A binder for this site on a DNA-binding protein had to deal with two kinds of chemistry: a helix whose leucines and alanines lay among acidic side chains, and a neighbouring loop and helix rich in hydrophobic residues. Covering nonpolar surface is generally favourable, but taking water from a nearby carboxylate is costly unless a polar partner replaces it.

Target sequence: MSKQTAIRLPDETYERLKALSEGTGRTSAYYIREAIEKHIEDMEDLYLAEEATRQRIANKERTYTLEEVMRDLDLEN

Starting minibinder, 87 residues: SENEPLTEEEREALIDFLRKLIMVYEALIKIAEEKGDEESKELGIRTKRFAERLLEDLIQKRPVRGAFRKVLIVFLVANLIYVKLKQ

A model of the two together, with the target as the first chain:
């Protein structure tokens, strides 16, 4: 099934989740899970993007400007 | 710094830059597909998805930690794919 973990939330955060839950009919757990899953996905995508650029940053390889790239790809105008 | 709130001017500039980057990603993904470069295609799709979410957060005025750094990374990945596909 799923695994359980526990965290403590500031009182204000907890009450905001409760109010959202009551207003929408979804549980606080639903909103917590959604927020965590979205954040993890963003962090995974960012991590892979950083990994992909690591060599270029370390070697100080040439970077083309956005205008140069768009012009070459015929995206300006 | 990454922890300071964006000014309105900074937010608008990042929005404009990201919109252009997303156009670039769309073109690069098509070229990668045409060339059969699945690595570039997959990286392009995932990074474009991240950029679109970042753009939406900025448009909706939601707090974004490290917005300039994130946009820089999106830009550098576009550069990486662009250079690879030119070869």
């Amino acid at each position: 099934m799923s695994k359980q973990t526990a965290i403590r939330l500031p009182d204000e955060t907890y009450e905001r989740l409760k109010a959202l839950s009551e207003g929408t009919g979804r549980t606080s757990a639903y909103y917590i899970r959604e927020a965590i899953e979205k954040h993890i996905e963003d962090m995974e995508d960012l991590y892979l993007a950083e990994e992909a650029t690591r060599q270029r940053i370390a070697n100080k390889e040439r970077t083309y400007t956005l205008e140069e790239v768009m012009r070459d790809l015929d995206l300006e105008n | 710094s990454e922890n300071e709130p964006l000014t309105e001017e900074e937010r608008e500039a990042l929005i404009d830059f990201l919109r252009k980057l997303i156009m670039v990603y769309e073109a690069l993904i098509k070229i990668a597909e045409e060339k059969g470069d699945e690595e570039s295609k997959e990286l392009g799709i995932r990074t474009k998805r991240f950029a679109e979410r970042l753009l939406e957060d900025l448009i909706q005025k939601r707090p974004v930690r490290g917005a300039f750094r994130k946009v820089l990374i999106v830009f550098l990945v576009a550069n990486l794919i662009y250079v690879k596909l030119k070869q």

All structures and binding effects described here were computed, and none was measured.

Binder helix 1 initially covered target Leu66, Val69, Met70, Leu73 and Leu75. Helix 2 faced target Glu41, Asp42 and Asp45, while helix 3 reached from the acidic helix to the loop around target Tyr64. Each set of edits was made on the best design so far, called the working design.

## Design 1: Positions 23, 31, 73 and 79

The binder edits were Met23 to Tyr, Ile31 to Val, Ile73 to Phe and Asn79 to Thr. On the target, the methionine had touched Met70 and Leu75, the first isoleucine grazed Leu73, the second covered Leu46, Ala49 and Glu50, and the asparagine hydrogen-bonded to the Tyr64 backbone. When these edits were examined, predicted binding was greatly diminished. No reliable complex emerged, so crowding by the new rings was only a guess.

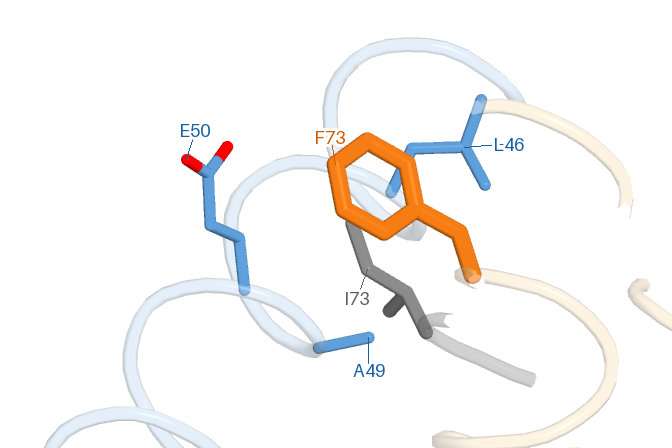
Ile73 to Phe beside target Leu46, Ala49 and Glu50, with the old side chain gray, the new orange and target residues blue. Here and below, any dashes link polar atoms that lie close in one sampled model; the discussion ignores those that don't recur across predictions.

## Design 2: Two isoleucines

Ile31 to Leu and Ile73 to His revisited the light contact with target Leu73 and the packing on target Leu46, Ala49 and Glu50. The predicted effect was a reduction in binding. The leucine made no lasting contact and the histidine kept only target Ala49, suggesting that a polar ring suited this patch poorly.

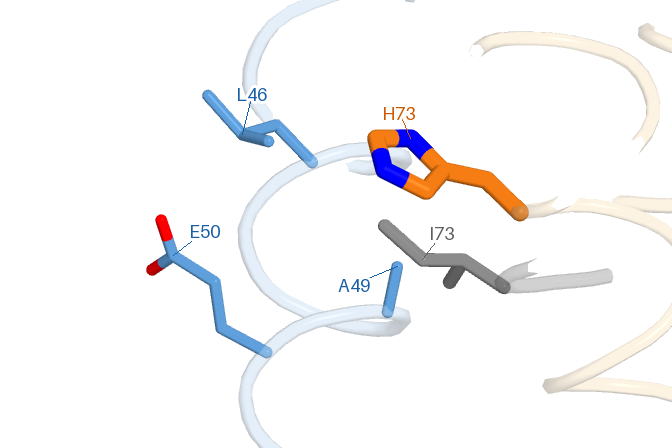
Ile73 to His, with target Leu46, Ala49 and Glu50.

## Design 3: Positions 24 and 86

Val24 to Phe enlarged a helix 1 residue resting on target Val69 and Leu75, and Lys86 to Ile replaced one grazing target Asp72. This variant was expected to bind far less tightly than the working design. It could not be placed confidently; possibly the ring overfilled valine's space.

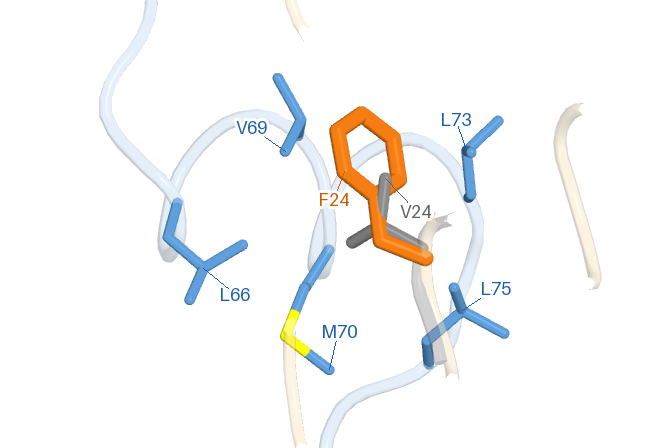
Val24 to Phe, with target Leu66, Val69, Met70, Leu73 and Leu75.

## Design 4: Positions 49 and 80

Arg49 to Lys altered a salt-bridge partner of target Glu41 and Asp45, while Leu80 to Tyr altered a contact with target Ala52 and Arg56. With both introduced, modelled binding was essentially unchanged, and the starting design stayed. Lysine lost the bridges and tyrosine touched only target Arg56. A new bridge from binder Asp57 to target Lys38 may have compensated.

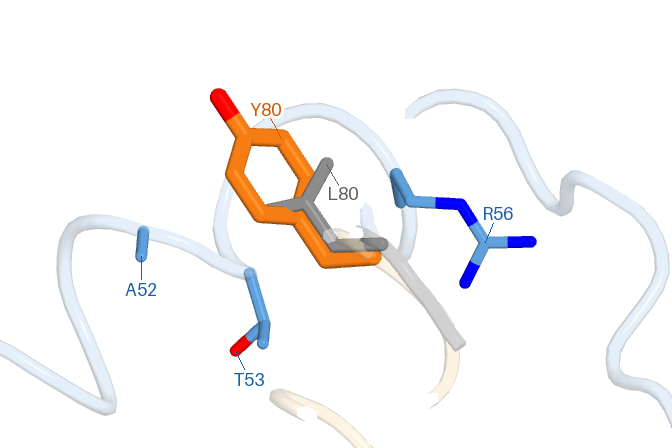
Leu80 to Tyr, with target Ala52, Thr53 and Arg56.

## Design 5: Positions 3 and 80

Asn3 to Asp changed a loop residue without lasting target contacts, and Leu80 to Ala shortened the side chain against target Ala52 and Arg56. Predicted affinity improved, and both edits were carried forward. Alanine only brushed those residues, so the contacts did not explain the gain.

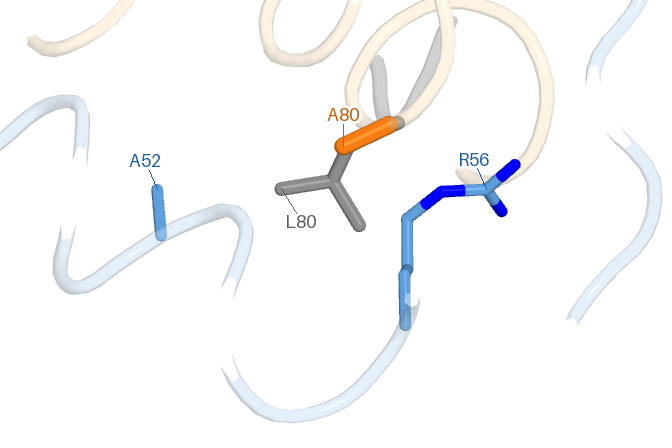
Leu80 to Ala, with target Ala52 and Arg56.

## Design 6: Positions 17, 31, 77 and 83

Phe17 to Arg and Ile31 to Lys put charges where helix 1 had touched target Leu66 and grazed target Leu73. Val77 to Ala and Val83 to Ala trimmed helix 3, the first against target Ala49 and Thr53, the second against target Tyr64. On examination, predicted binding was enhanced, and all four joined the working design.

Binder Arg17 kept target Leu66, binder Ala77 kept target Ala49, and binder Arg46 gained a bridge to target Glu44. Smaller side chains may have eased the fit, or positive charge may have suited the acidic target.

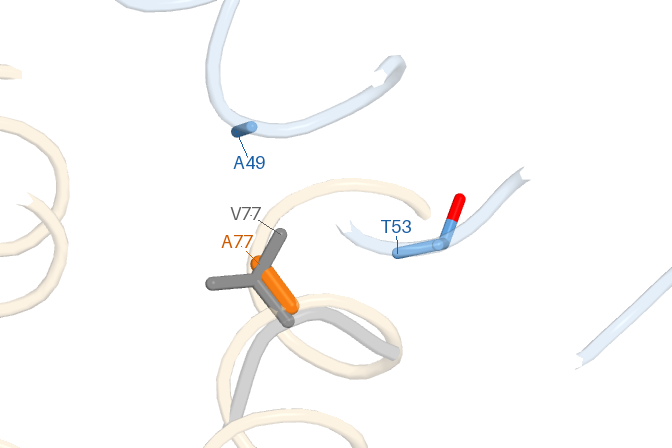
Val77 to Ala, with target Ala49 and Thr53.

## Design 7: Positions 21 and 50

Leu21 to Val shortened a contact with target Leu66, and Phe50 to Gln removed a helix 2 ring lying across target Asp42, Asp45 and Leu46. The computed effect was a large reduction in binding. Valine retained its partner, but glutamine touched only target Asp45. Even among acids, position 50 probably needed nonpolar surface to cover target Leu46.

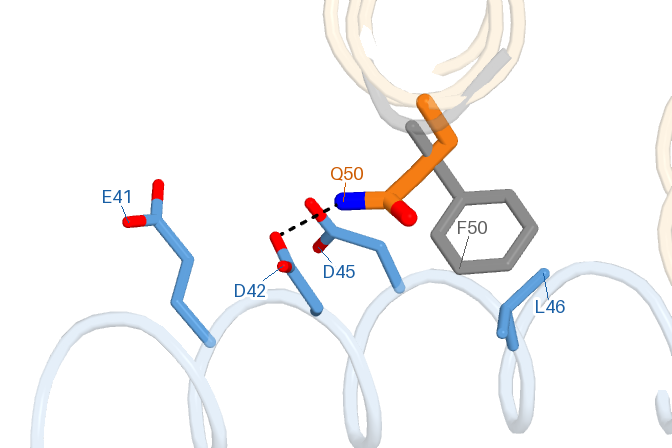
Phe50 to Gln, with target Glu41, Asp42, Asp45 and Leu46.

## Design 8: Facing the target loop

Phe75 to Val replaced a ring against target Thr63, Thr65 and Leu66, and Asn79 to Val replaced the hydrogen-bond partner of target Tyr64. The variant was expected to bind much less tightly. Position 75 kept only target Leu66, and position 79 touched target Tyr64 without the bond, which valine's side chain cannot make. Either loss could have been responsible.

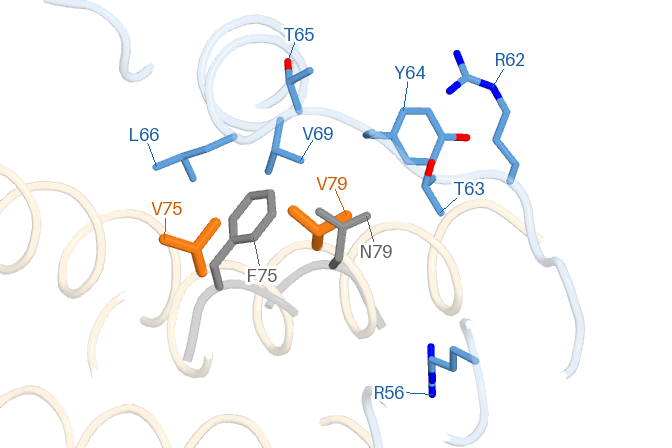
Asn79 to Val and Phe75 to Val, with target Thr63, Tyr64, Thr65 and Leu66.

## Design 9: Positions 46 and 76

Arg46 to Val removed a residue that bridged target Glu44 and Asp45 and lay on target Leu48; Leu76 to His changed one against target Thr53. Introducing them weakened predicted binding. Histidine added a contact with target Ile57, while valine merely rested on target Asp45. Lost charge pairing was a likely cost.

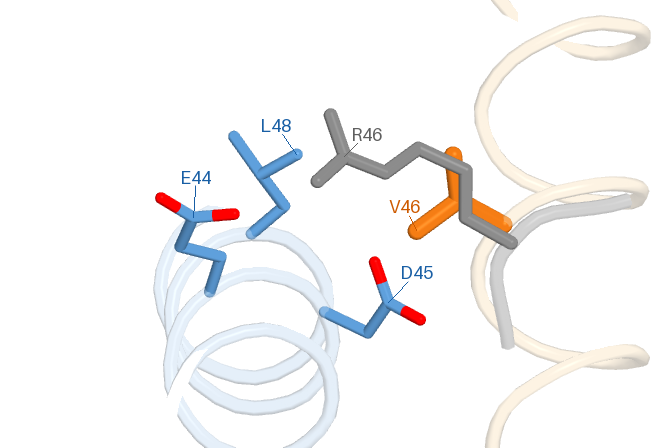
Arg46 to Val, with target Glu44, Asp45 and Leu48.

## Design 10: Neighbours on helix 2

Arg49 to Ser changed a residue by then lacking stable contacts, and Phe50 to Val replaced the ring over target Asp42, Asp45 and Leu46. Predicted affinity was diminished. Serine stayed unengaged and valine reached only target Asp45, suggesting that position 50 needed reach as well as hydrophobicity.

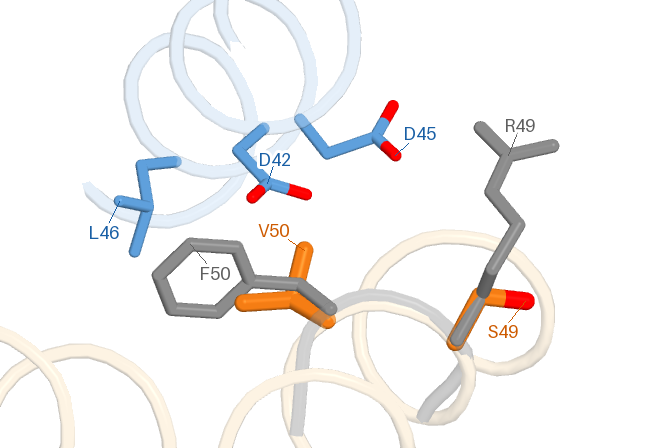
Phe50 to Val and Arg49 to Ser, with target Asp42, Asp45 and Leu46.

## Design 11: Positions 27, 73, 75 and 77

Ala27 to Ser added a hydroxyl beside target Leu73 and Leu75. Ile73 to Leu, Phe75 to Ile and Ala77 to Leu reshaped helix 3 at target Leu46, Thr63 and Ala49, respectively. Examined together, they sharply diminished predicted binding. Serine only skimmed its neighbours, position 73 lost target Ala49, and position 75 lost all lasting contact. As in design 8, removing that ring plausibly contributed.

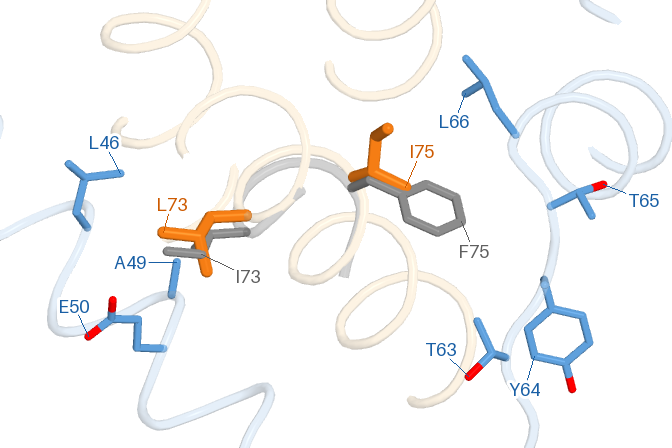
Ile73 to Leu and Phe75 to Ile, with target Leu46, Ala49, Glu50 and Thr63 through Leu66.

## Design 12: Positions 69 and 77

Arg69 to Pro replaced the salt-bridge partner of target Glu50, and Ala77 to Val restored the original residue against target Ala49. The predicted effect was a steep reduction in binding. Valine kept its contact, but proline made none, and binder Lys70 left target Leu46. Proline, which also lacks a backbone NH and can distort helices, was the likelier cause.

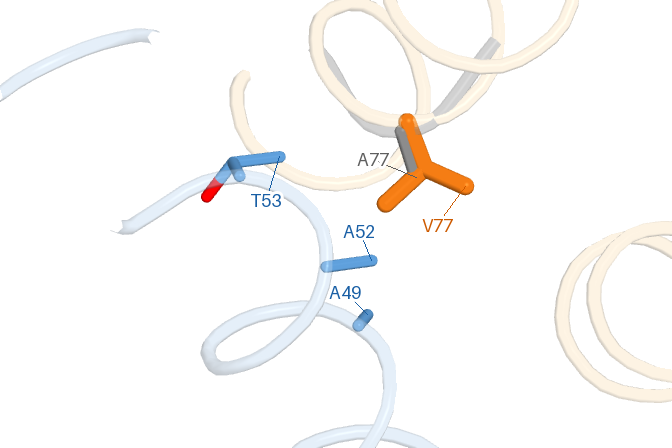
Ala77 to Val, with target Ala49, Ala52 and Thr53.

## Design 13: Two arginines

Arg49 to Asp reversed the charge of an unengaged residue, and Arg53 to Asn neutralised one bridging target Asp42 and Asp45. This variant was expected to bind less tightly. Aspartate sat near target Glu41 and Asp45, probably repelling them, while asparagine offered only a hydrogen bond to target Asp42.

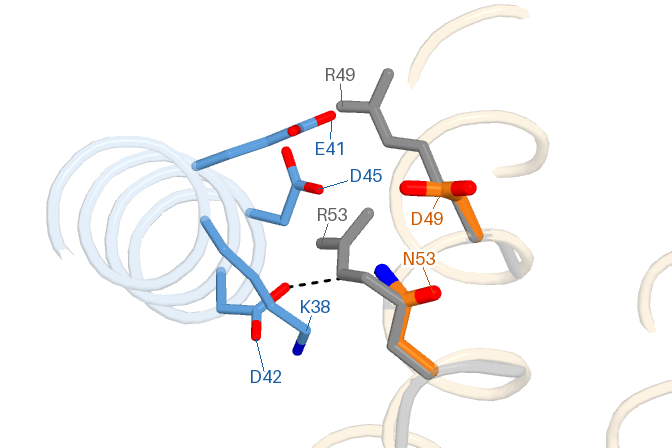
Arg53 to Asn and Arg49 to Asp, with target Lys38, Glu41, Asp42 and Asp45.

## Design 14: Positions 60 and 70

Gln60 to Arg changed a residue with no regular target partner, and Lys70 to Phe changed one lying on target Leu46. When they were introduced, predicted binding improved, and both entered the working design. Phenylalanine kept that contact, arginine made none, and binder Thr47 now met target Ala49. A nonpolar ring plausibly suited leucine better than lysine had, although arginine's share was not isolated.

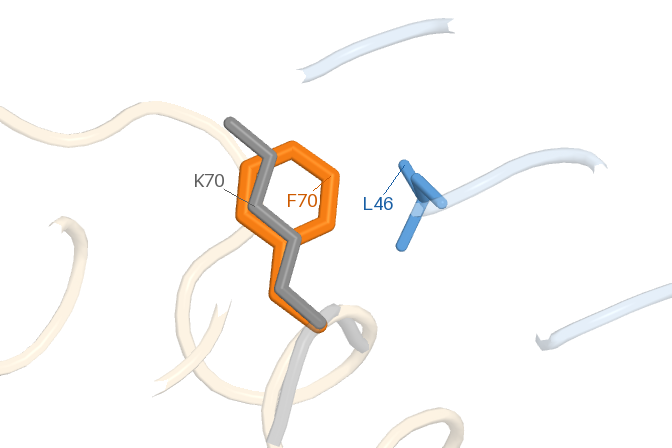
Lys70 to Phe, with target Leu46.

## Design 15: Positions 21 and 47

Leu21 to Met altered a contact with target Leu66, and Thr47 to Phe enlarged the residue against target Ala49. Predicted affinity fell far below the working design's. Methionine kept its partner and phenylalanine added target Leu48, but binder Leu43 lost target Leu48 and Ala52, and binder Arg17 lost target Leu66. The ring may have displaced existing packing.

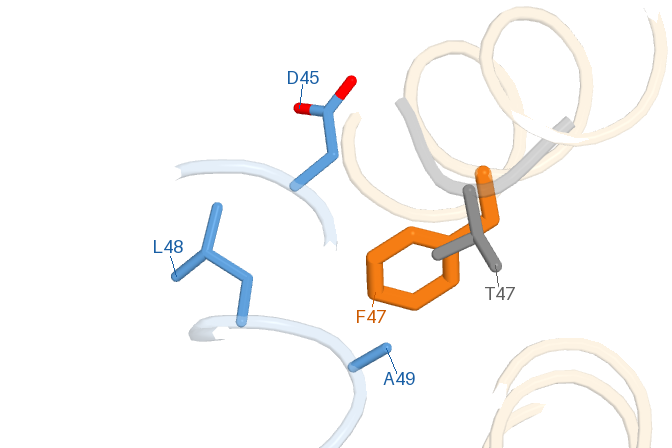
Thr47 to Phe, with target Asp45, Leu48 and Ala49.

## Design 16: Positions 17, 49, 79 and 80

Arg17 to Lys changed a contact with target Leu66, and Arg49 to Ile removed renewed bridges to target Glu41 and Asp45. Asn79 to Ser shortened the partner of target Tyr64, and Ala80 to Gly removed a methyl grazing target Ala52 and Arg56. Here, computed binding was greatly diminished. No dependable complex was available to explain why, though serine's short reach and glycine's tendency to loosen helices were candidates.

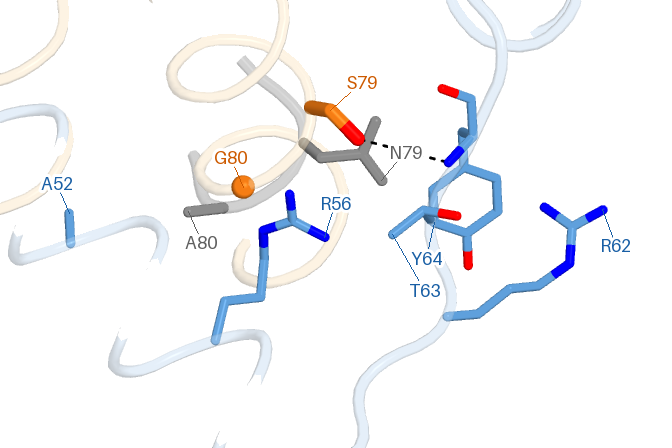
Asn79 to Ser and Ala80 to Gly, with target Ala52, Arg56, Thr63 and Tyr64.

## Design 17: Positions 73 and 76

Ile73 to Lys put a charge against target Leu46, Ala49 and Glu50, and Leu76 to His again changed the contact with target Thr53. The modelled effect was a large reduction in binding. Histidine kept its partner. Lysine lost target Ala49 and bridged target Glu50, while binder Arg69 lost its own bridge there. The design apparently surrendered nonpolar packing just to exchange one salt bridge for another.

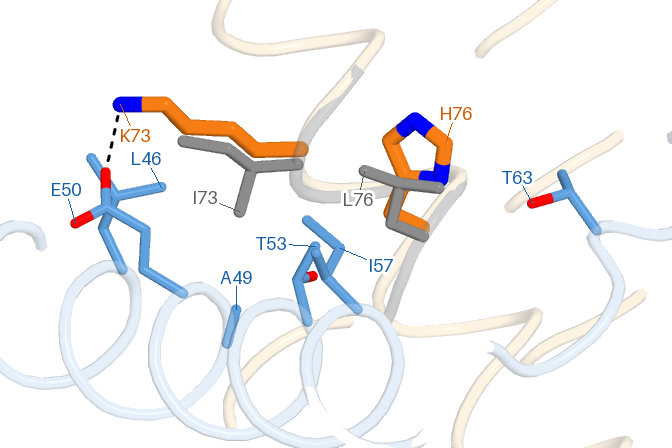
Ile73 to Lys and Leu76 to His, with target Leu46, Ala49, Glu50 and Thr53.

## Design 18: Positions 17, 20, 28 and 50

Arg17 to Trp, Lys20 to Val and Leu28 to Met changed helix 1 along target Leu66, Met70 and Leu73. Phe50 to Leu replaced the ring on target Asp42 and Leu46. The variant was expected to bind less tightly. The new residues held the old contacts except methionine, which only brushed target Leu73, but binder Met23 lost target Met70 and Leu75. Looser helix 1 packing may therefore have mattered more than position 50.

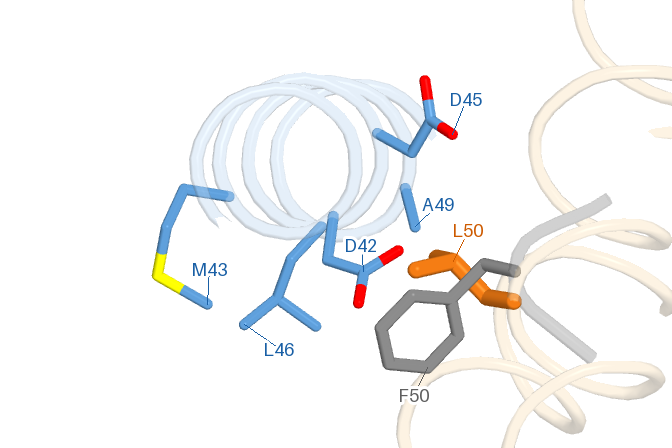
Phe50 to Leu, with target Asp42, Asp45 and Leu46.

## What the target wanted

Design 14 was the best overall, with predicted binding far better than at the start. It carried Asn3 to Asp, Phe17 to Arg, Ile31 to Lys, Gln60 to Arg, Lys70 to Phe, Val77 to Ala, Leu80 to Ala and Val83 to Ala.

Final sequence: SEDEPLTEEEREALIDRLRKLIMVYEALIKKAEEKGDEESKELGIRTKRFAERLLEDLIRKRPVRGAFRFVLIVFLAANAIYAKLKQ

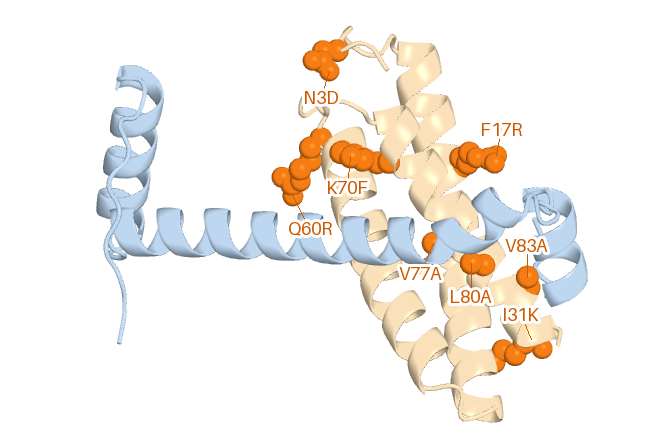
The final complex, with the target pale blue, the binder pale orange and side chains differing from the start as orange spheres.

Because edits always came in groups, each preference remained an inference. The predictions favoured nonpolar cover for target Leu46 from binder Phe50, Phe70 and Ile73. At the target loop they favoured the broad ring of binder Phe75 and the hydrogen-bonding amide of binder Asn79. The target's acids were best met by arginines at binder positions 46, 53 and 69, with position 49 apparently less demanding. The target's hydrophobic end suited binder Leu21, Met23, Val24 and Leu28, while alanine sufficed at binder positions 77, 80 and 83.

The predictions disfavoured designs with large rings at binder positions 24, 47 or 73, polar residues at 50 or 73, an acid at 49, or proline at 69. They favoured a binder that covered the leucines without crowding and offered positive charge to the acids beside them.